Q: What chemical problem does this site pose? The target is a putative response regulator, CheY, from Deinococcus deserti, possibly just one domain of it.

A: The surface mixes aliphatic and aromatic side chains with charged and polar ones. A binder has to cover the greasy parts without burying polar groups that then lack a partner.

Q: The target sequence is: MSIPQHYLLIDDSPTDQLLAQEAFAQLQPRSTLTCVSSGREALELLESGFSLPDVILLDINMPEMNGLQLLKLLKDQMPLKAIPVVMLSISGAEDDIQQAYRLHASSYLVKSKGFDAFLEQVKSFLRYWQANQVVGASAGR

The starting design, an 80-residue minibinder, is: MSKEEKLLEKLRKEFQKEFEEFFEYFLEDLEDMIEELDINDPEDRQMIENYAERHAAFHGVDPKKYEKEYKELFEKAEKQ

How are its variants judged?

A: Each is built on the incumbent, the best design so far, and compared with it. All structures and binding outcomes here are computed, with no experiment behind them.

Q: Can I order F to R at position 22 and Y to E at position 25 without expecting to lose binding?

A: No, predicted binding drops sharply, and the variant cannot be placed reliably. In the binder's first helix, F22 lies against target I97, Q98 and Y101, and Y25 against Y101 and R102. Replacing both rings with charges may leave that patch poorly covered.

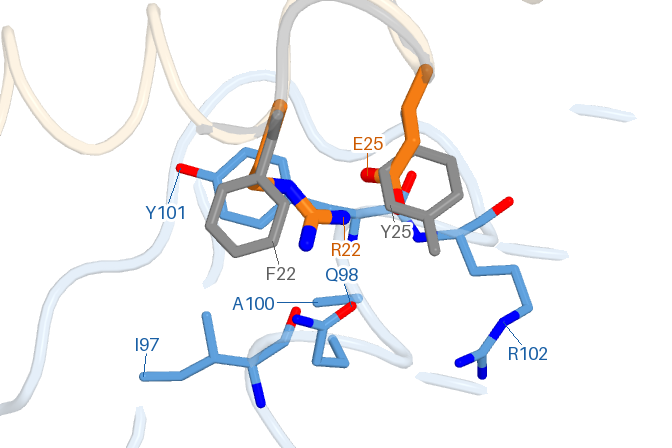
F to R at 22 and Y to E at 25, overlaid on the earlier pose near target I97, Q98, Y101 and R102, with old side chains gray, new ones orange and target residues blue. Dashes in these pictures mark polar contacts in a single prediction; the text goes by what most predictions agree on, which may be fewer bonds.

Q: If the binder carried M to A at position 47 and E to Q at position 53, would predicted binding get stronger?

A: No, it would be far weaker, with no dependable pose. Both sit in the second helix, where M47 rests on target A82 and E53 only grazes target M1. Alanine's short reach might matter, but such modest contacts hardly explain so large a loss.

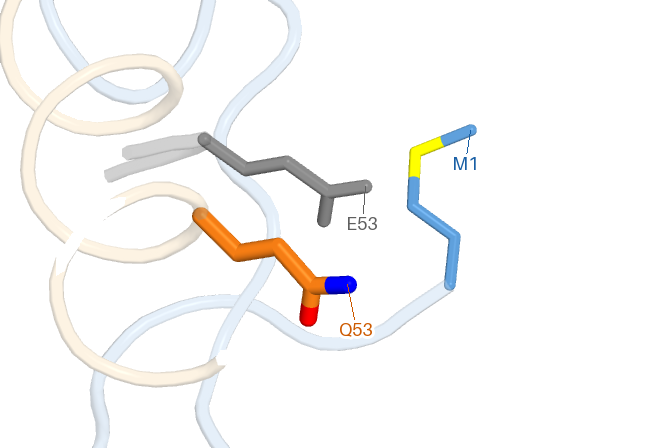
E to Q at 53, beside target M1.

Q: How would you describe the impact of F to V at position 15 with F to M at position 22?

A: Strongly negative, by prediction, and the binder's placement becomes uncertain. F15 meets the target's aromatic F125 and Y128, while F22 covers the I97 patch. The replacements are still hydrophobic, so reach or shape may be what is missing.

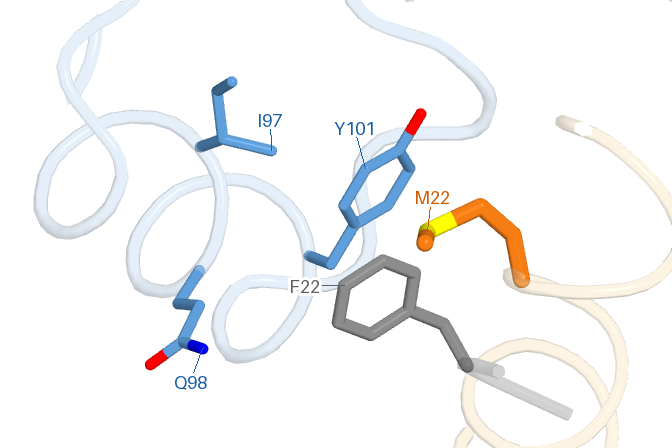
F to M at 22, with target I97, Q98 and Y101.

Q: Assume E to Q at position 4 and A to E at position 57. Is binding predicted to drop?

A: Yes, steeply, and no trustworthy pose emerges. Neutral glutamine cannot keep E4's salt bridge to target R127. A57 just brushes target N132 and Q133, and glutamate adds bulk and charge there. Either could be responsible.

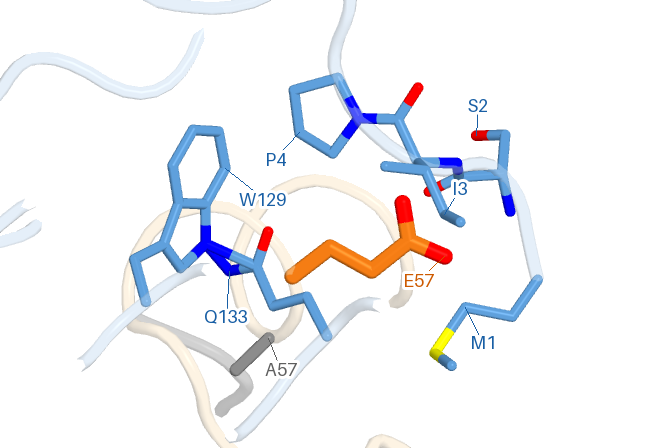
A to E at 57, overlaid on the earlier pose near target P4, W129 and Q133.

Q: Is binding expected to survive F to N at position 22 and H to F at position 59?

A: No, it is predicted to fall a long way, leaving the pose unresolved. H59 hydrogen-bonds to the backbone of target S106, which a phenylalanine side chain cannot do. That is a plausible cause, though F22's ring disappears at the same time.

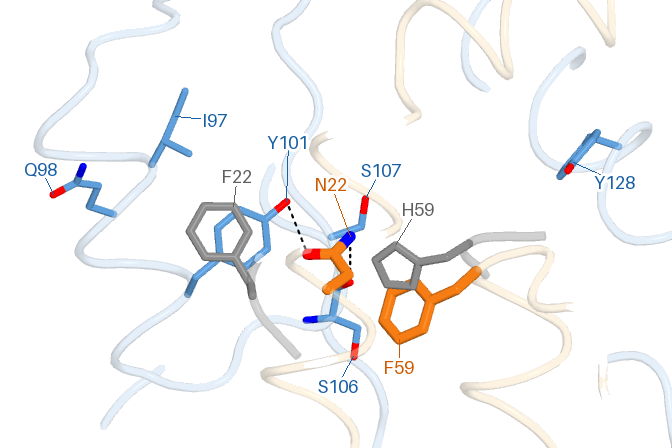
H to F at 59 and F to N at 22, with target I97, Q98, Y101, S106, S107 and Y128.

Q: Would L to F at position 8 and F to M at position 22 strengthen predicted binding?

A: No, they would weaken it greatly, and the docking is unreliable. L8 nestles against target R127 and Y128, where a rigid ring may fit badly. Methionine at 22 has now appeared in two heavy losses, but never alone.

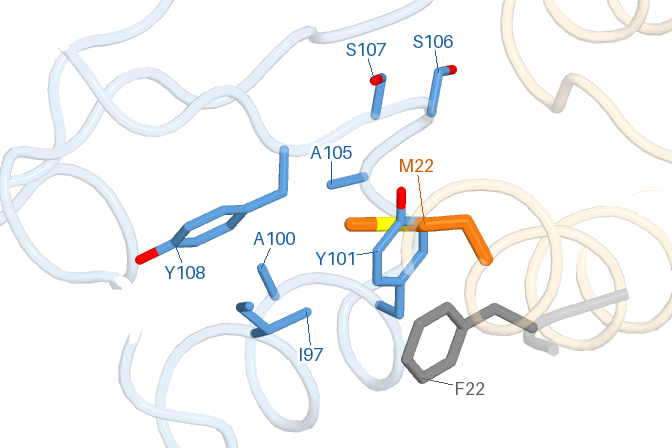
F to M at 22, overlaid on the earlier pose near target I97, Y101 and Y108.

Q: What is the likely impact of E to F at position 18 and F to Y at position 58?

A: Very negative, most likely, with no credible pose. Phenylalanine gives up E18's hydrogen bond to target Y101. F58 sits among target V55, P84, V86 and W129, where tyrosine's hydroxyl could be buried without a partner.

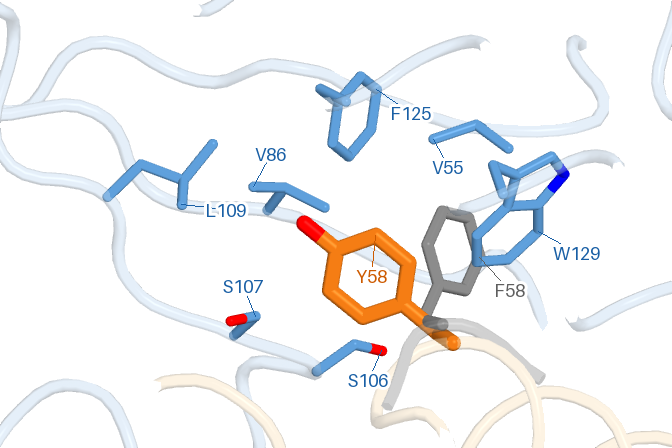
F to Y at 58, with target V55, V86, L109, F125 and W129.

Q: Assume E to Q at position 18 and D to E at position 32. Is binding predicted to drop?

A: No, it is predicted to rise greatly, and this becomes the incumbent. Q18 keeps the hydrogen bond to target Y101, lies against that ring, and adds a bond to the backbone of target Y108. An amide can donate as well as accept, which probably suits this spot.

The longer E32 retains the salt bridge to target K81 and also hydrogen-bonds to target H104, while binder Y25 loses its backbone bond to H104. The two substitutions share the credit.

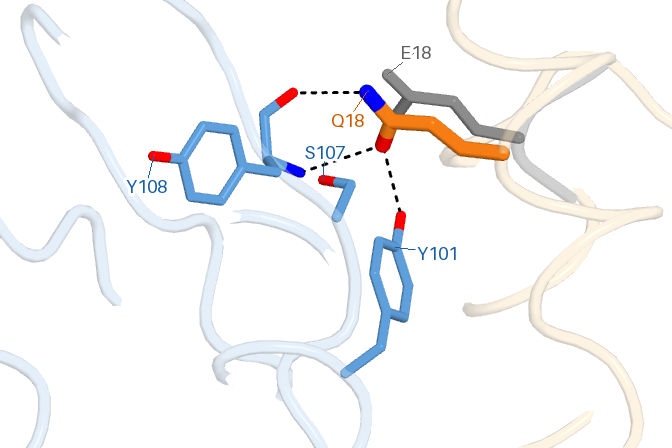
E to Q at 18, with target Y101, S107 and Y108.

Q: Can I order L to D at position 11 and R to F at position 54 and expect to keep binding?

A: Yes, predicted binding improves, and both are carried forward. In the incumbent R54 rests on target P84, whereas F54 reaches V55, P84, F125 and W129, a hydrophobic cluster that should welcome a ring. D11 gives up leucine's contacts with target S124 and F125.

The pose also shifts. Binder L8 and R12 leave target Y128, F15 gains target L109 and Q121, and Q18 bonds to target S107. Filling the cluster may outweigh the losses.

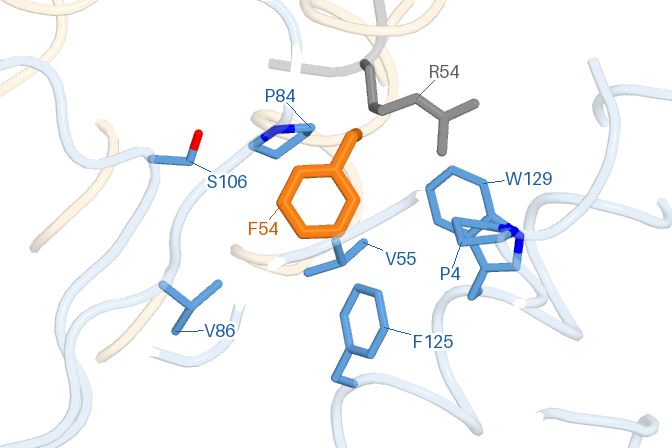
R to F at 54, with target V55, P84, V86, F125 and W129.

Q: With Y to F at position 51 and A to V at position 57, would modelled binding get stronger?

A: No, it would weaken. F51 still lies on target A82 and P84, but lacks the hydroxyl that bonded to target K75. V57 adds target F125 to alanine's contacts with Y128 and W129. The missing bond or crowding by valine could account for the loss.

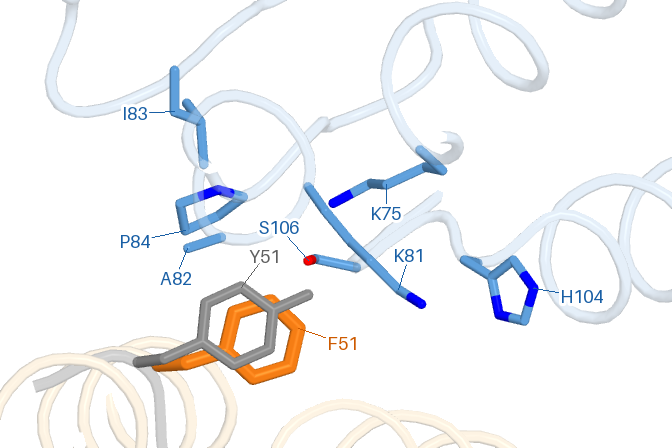
Y to F at 51, with target K75, A82 and P84.

Q: How would you describe F to I at position 54 with F to V at position 58?

A: Negative, most likely. I54 keeps only target P84, losing V55, F125 and W129. V58 holds target V86 and F125 but loses S107 and L109. Contacts also rearrange along the first helix, but the simplest reading is that smaller side chains underfill the hydrophobic cluster.

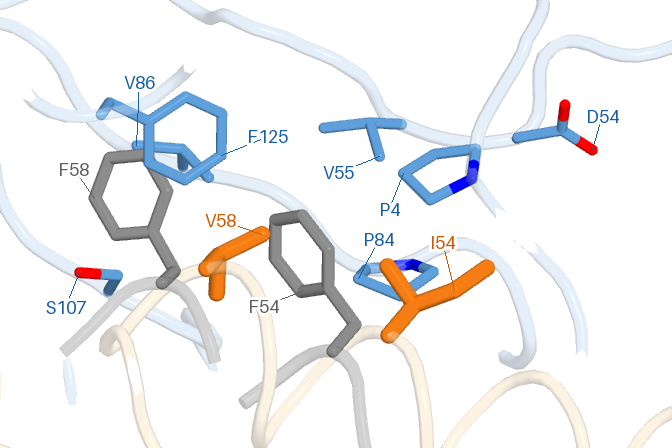
F to I at 54 and F to V at 58, with target V55, P84, V86, S107 and F125.

Q: Assume F to L at position 22 and Y to H at position 25. Is binding predicted to drop?

A: Yes, heavily, and the binder has no well-defined placement. F22 covers target I97, Q98 and Y101. Y25 now lies along target Q98, Y101 and R102, hydrogen-bonding to Q98 and R102. Histidine may be too short for that job, although leucine could contribute to the loss.

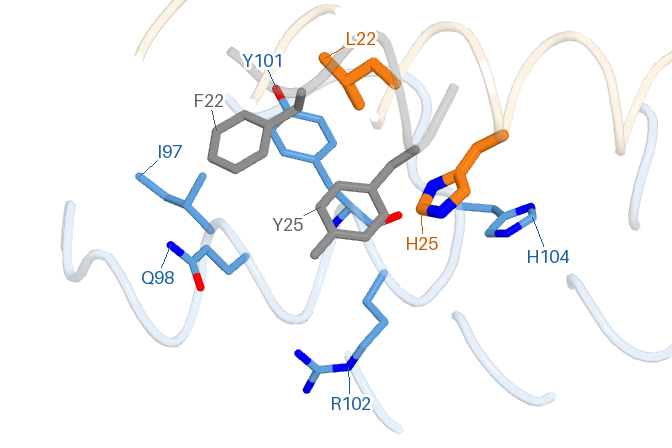
Y to H at 25 and F to L at 22, with target I97, Q98, Y101 and R102.

Q: Should binding hold with M to Y at position 33 and V to W at position 61?

A: No, the prediction is far worse and the pose is in doubt. M33 touches target A82, and V61, in a loop, skims target Y128. Large rings may crowd either spot, or disturb the binder's own fold.

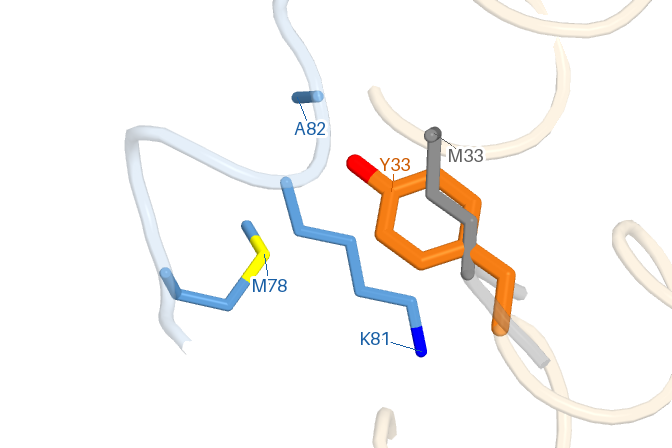
M to Y at 33, with target M78, K81 and A82.

Q: If the binder carried E to N at position 21 and M to W at position 33, would predicted binding strengthen?

A: No, it would weaken. N21 removes a like-charge pairing with target E94 but finds no lasting partner. W33 touches target K81 as well as A82, and binder H55 gains a bond to target S106. However, binder E36 and M47 lose their contacts with K81 and A82, suggesting that tryptophan displaces its neighbours.

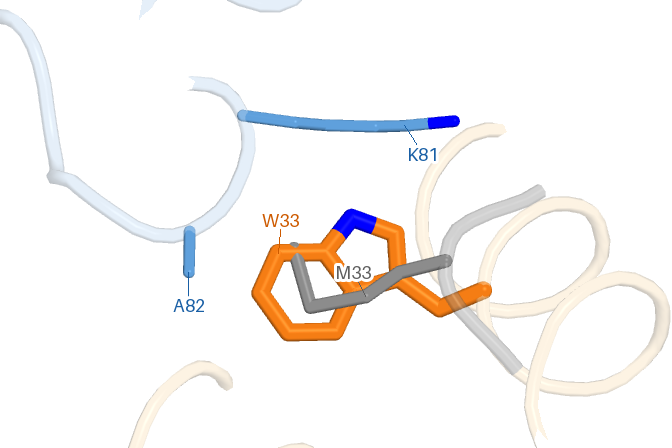
M to W at 33, with target K81 and A82.

Q: What is the expected impact of E to D at position 32 and M to F at position 33?

A: Negative. The shorter D32 loses both the salt bridge to target K81 and the bond to H104. F33 moves from target A82 to M78 and K81, and binder Y51 loses its bond to target K75. Aspartate reached K81 in the starting design, so the neighbouring ring may share the blame.

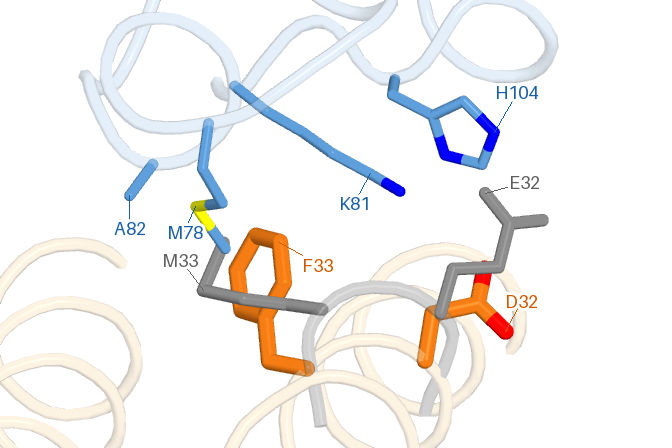
M to F at 33 and E to D at 32, with target M78, K81, A82 and H104.

Q: Assume M to L at position 33 and A to F at position 56. Is binding predicted to drop?

A: No, it is predicted to rise, making this the incumbent. L33 contacts target K81 and A82, perhaps fitting more neatly than a ring. Position 56 has no consistent target contact before or after, so any effect is presumably indirect.

Binder R12 regains target Y128, and D29 and H55 bond to target H104 and S106. Binder Y25 and E32 lose their bonds to target Q98 and H104. Neither substitution can be credited alone.

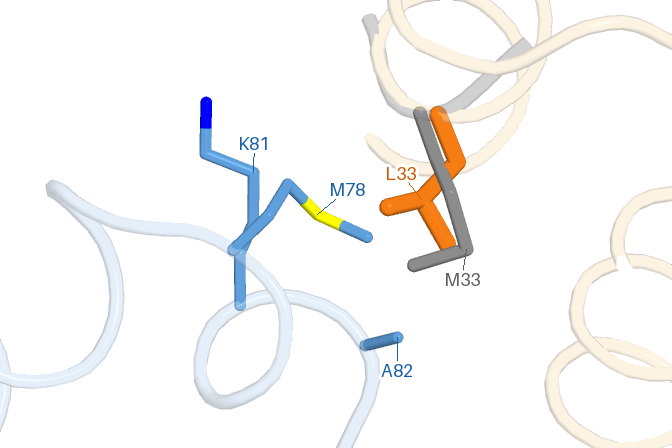
M to L at 33, with target M78, K81 and A82.

Q: Can I order R to S at position 12 and Q to R at position 18 without an expected loss?

A: No, binding likely drops. S12 no longer reaches target Y128. R18 lies against target I97 and Y101, but forfeits glutamine's hydrogen bonds to Y101, S107 and the Y108 backbone. Arginine is probably too long to reproduce that arrangement.

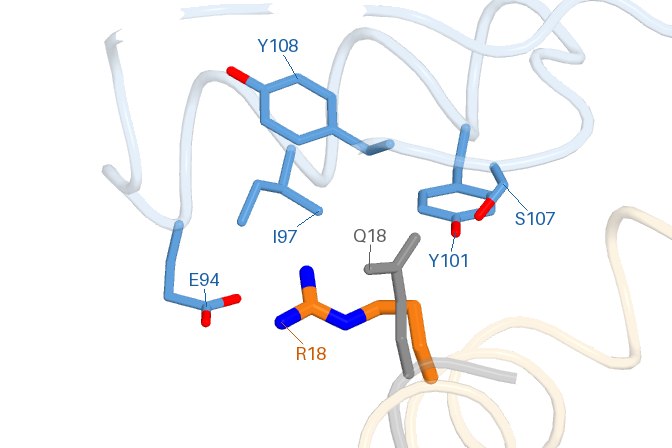
Q to R at 18, with target I97, Y101, S107 and Y108.

Q: Would Q to A at position 16 and F to N at position 22 strengthen predicted binding?

A: No, it would stay about the same, and the incumbent stands. Position 16 stays clear of the target. N22 loses target I97 but keeps Y101 and hydrogen-bonds to Q98, as binder Y25 again does. Polar bonds seem to offset the lost packing, so a ring at 22 is dispensable in this background.

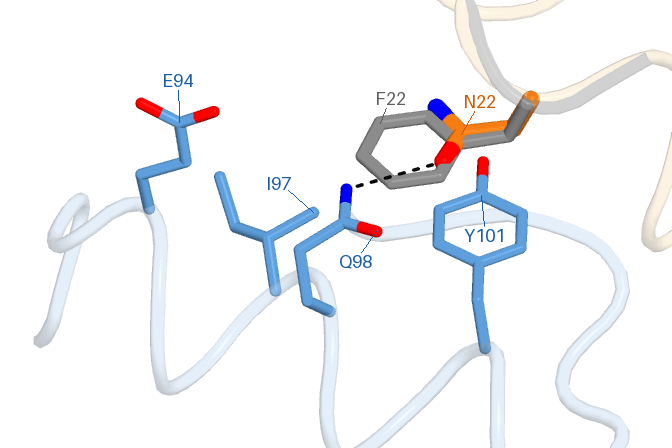
F to N at 22, with target I97, Q98 and Y101.

Q: Which design is best overall?

A: The one carrying L to D at 11, E to Q at 18, D to E at 32, M to L at 33, R to F at 54 and A to F at 56. Its interface is confidently modelled and its predicted binding is far better than at the start.

Its sequence is: MSKEEKLLEKDRKEFQKQFEEFFEYFLEDLEELIEELDINDPEDRQMIENYAEFHFAFHGVDPKKYEKEYKELFEKAEKQ

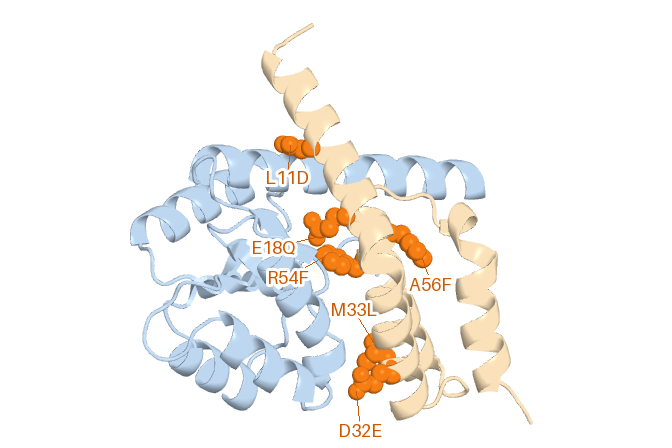
The final complex, with the target pale blue, the binder pale orange and side chains that differ from the start as orange spheres.

Q: What does this target want from a binder?

A: The predictions favor phenylalanines at binder positions 54 and 58, over the target's V55, P84, V86, F125 and W129. They favor glutamine at 18, bonding to target Y101, S107 and the Y108 backbone. Near target K81 and A82, they favor glutamate at 32 and leucine at 33.

Binder F15, Y25, Y51 and H59 seem worth keeping, while 22 can take phenylalanine or, in the final background, asparagine. Because substitutions came in pairs, each preference is an inference. On that evidence, avoid rings at 33, phenylalanine or arginine at 18, and smaller side chains at 54 and 58.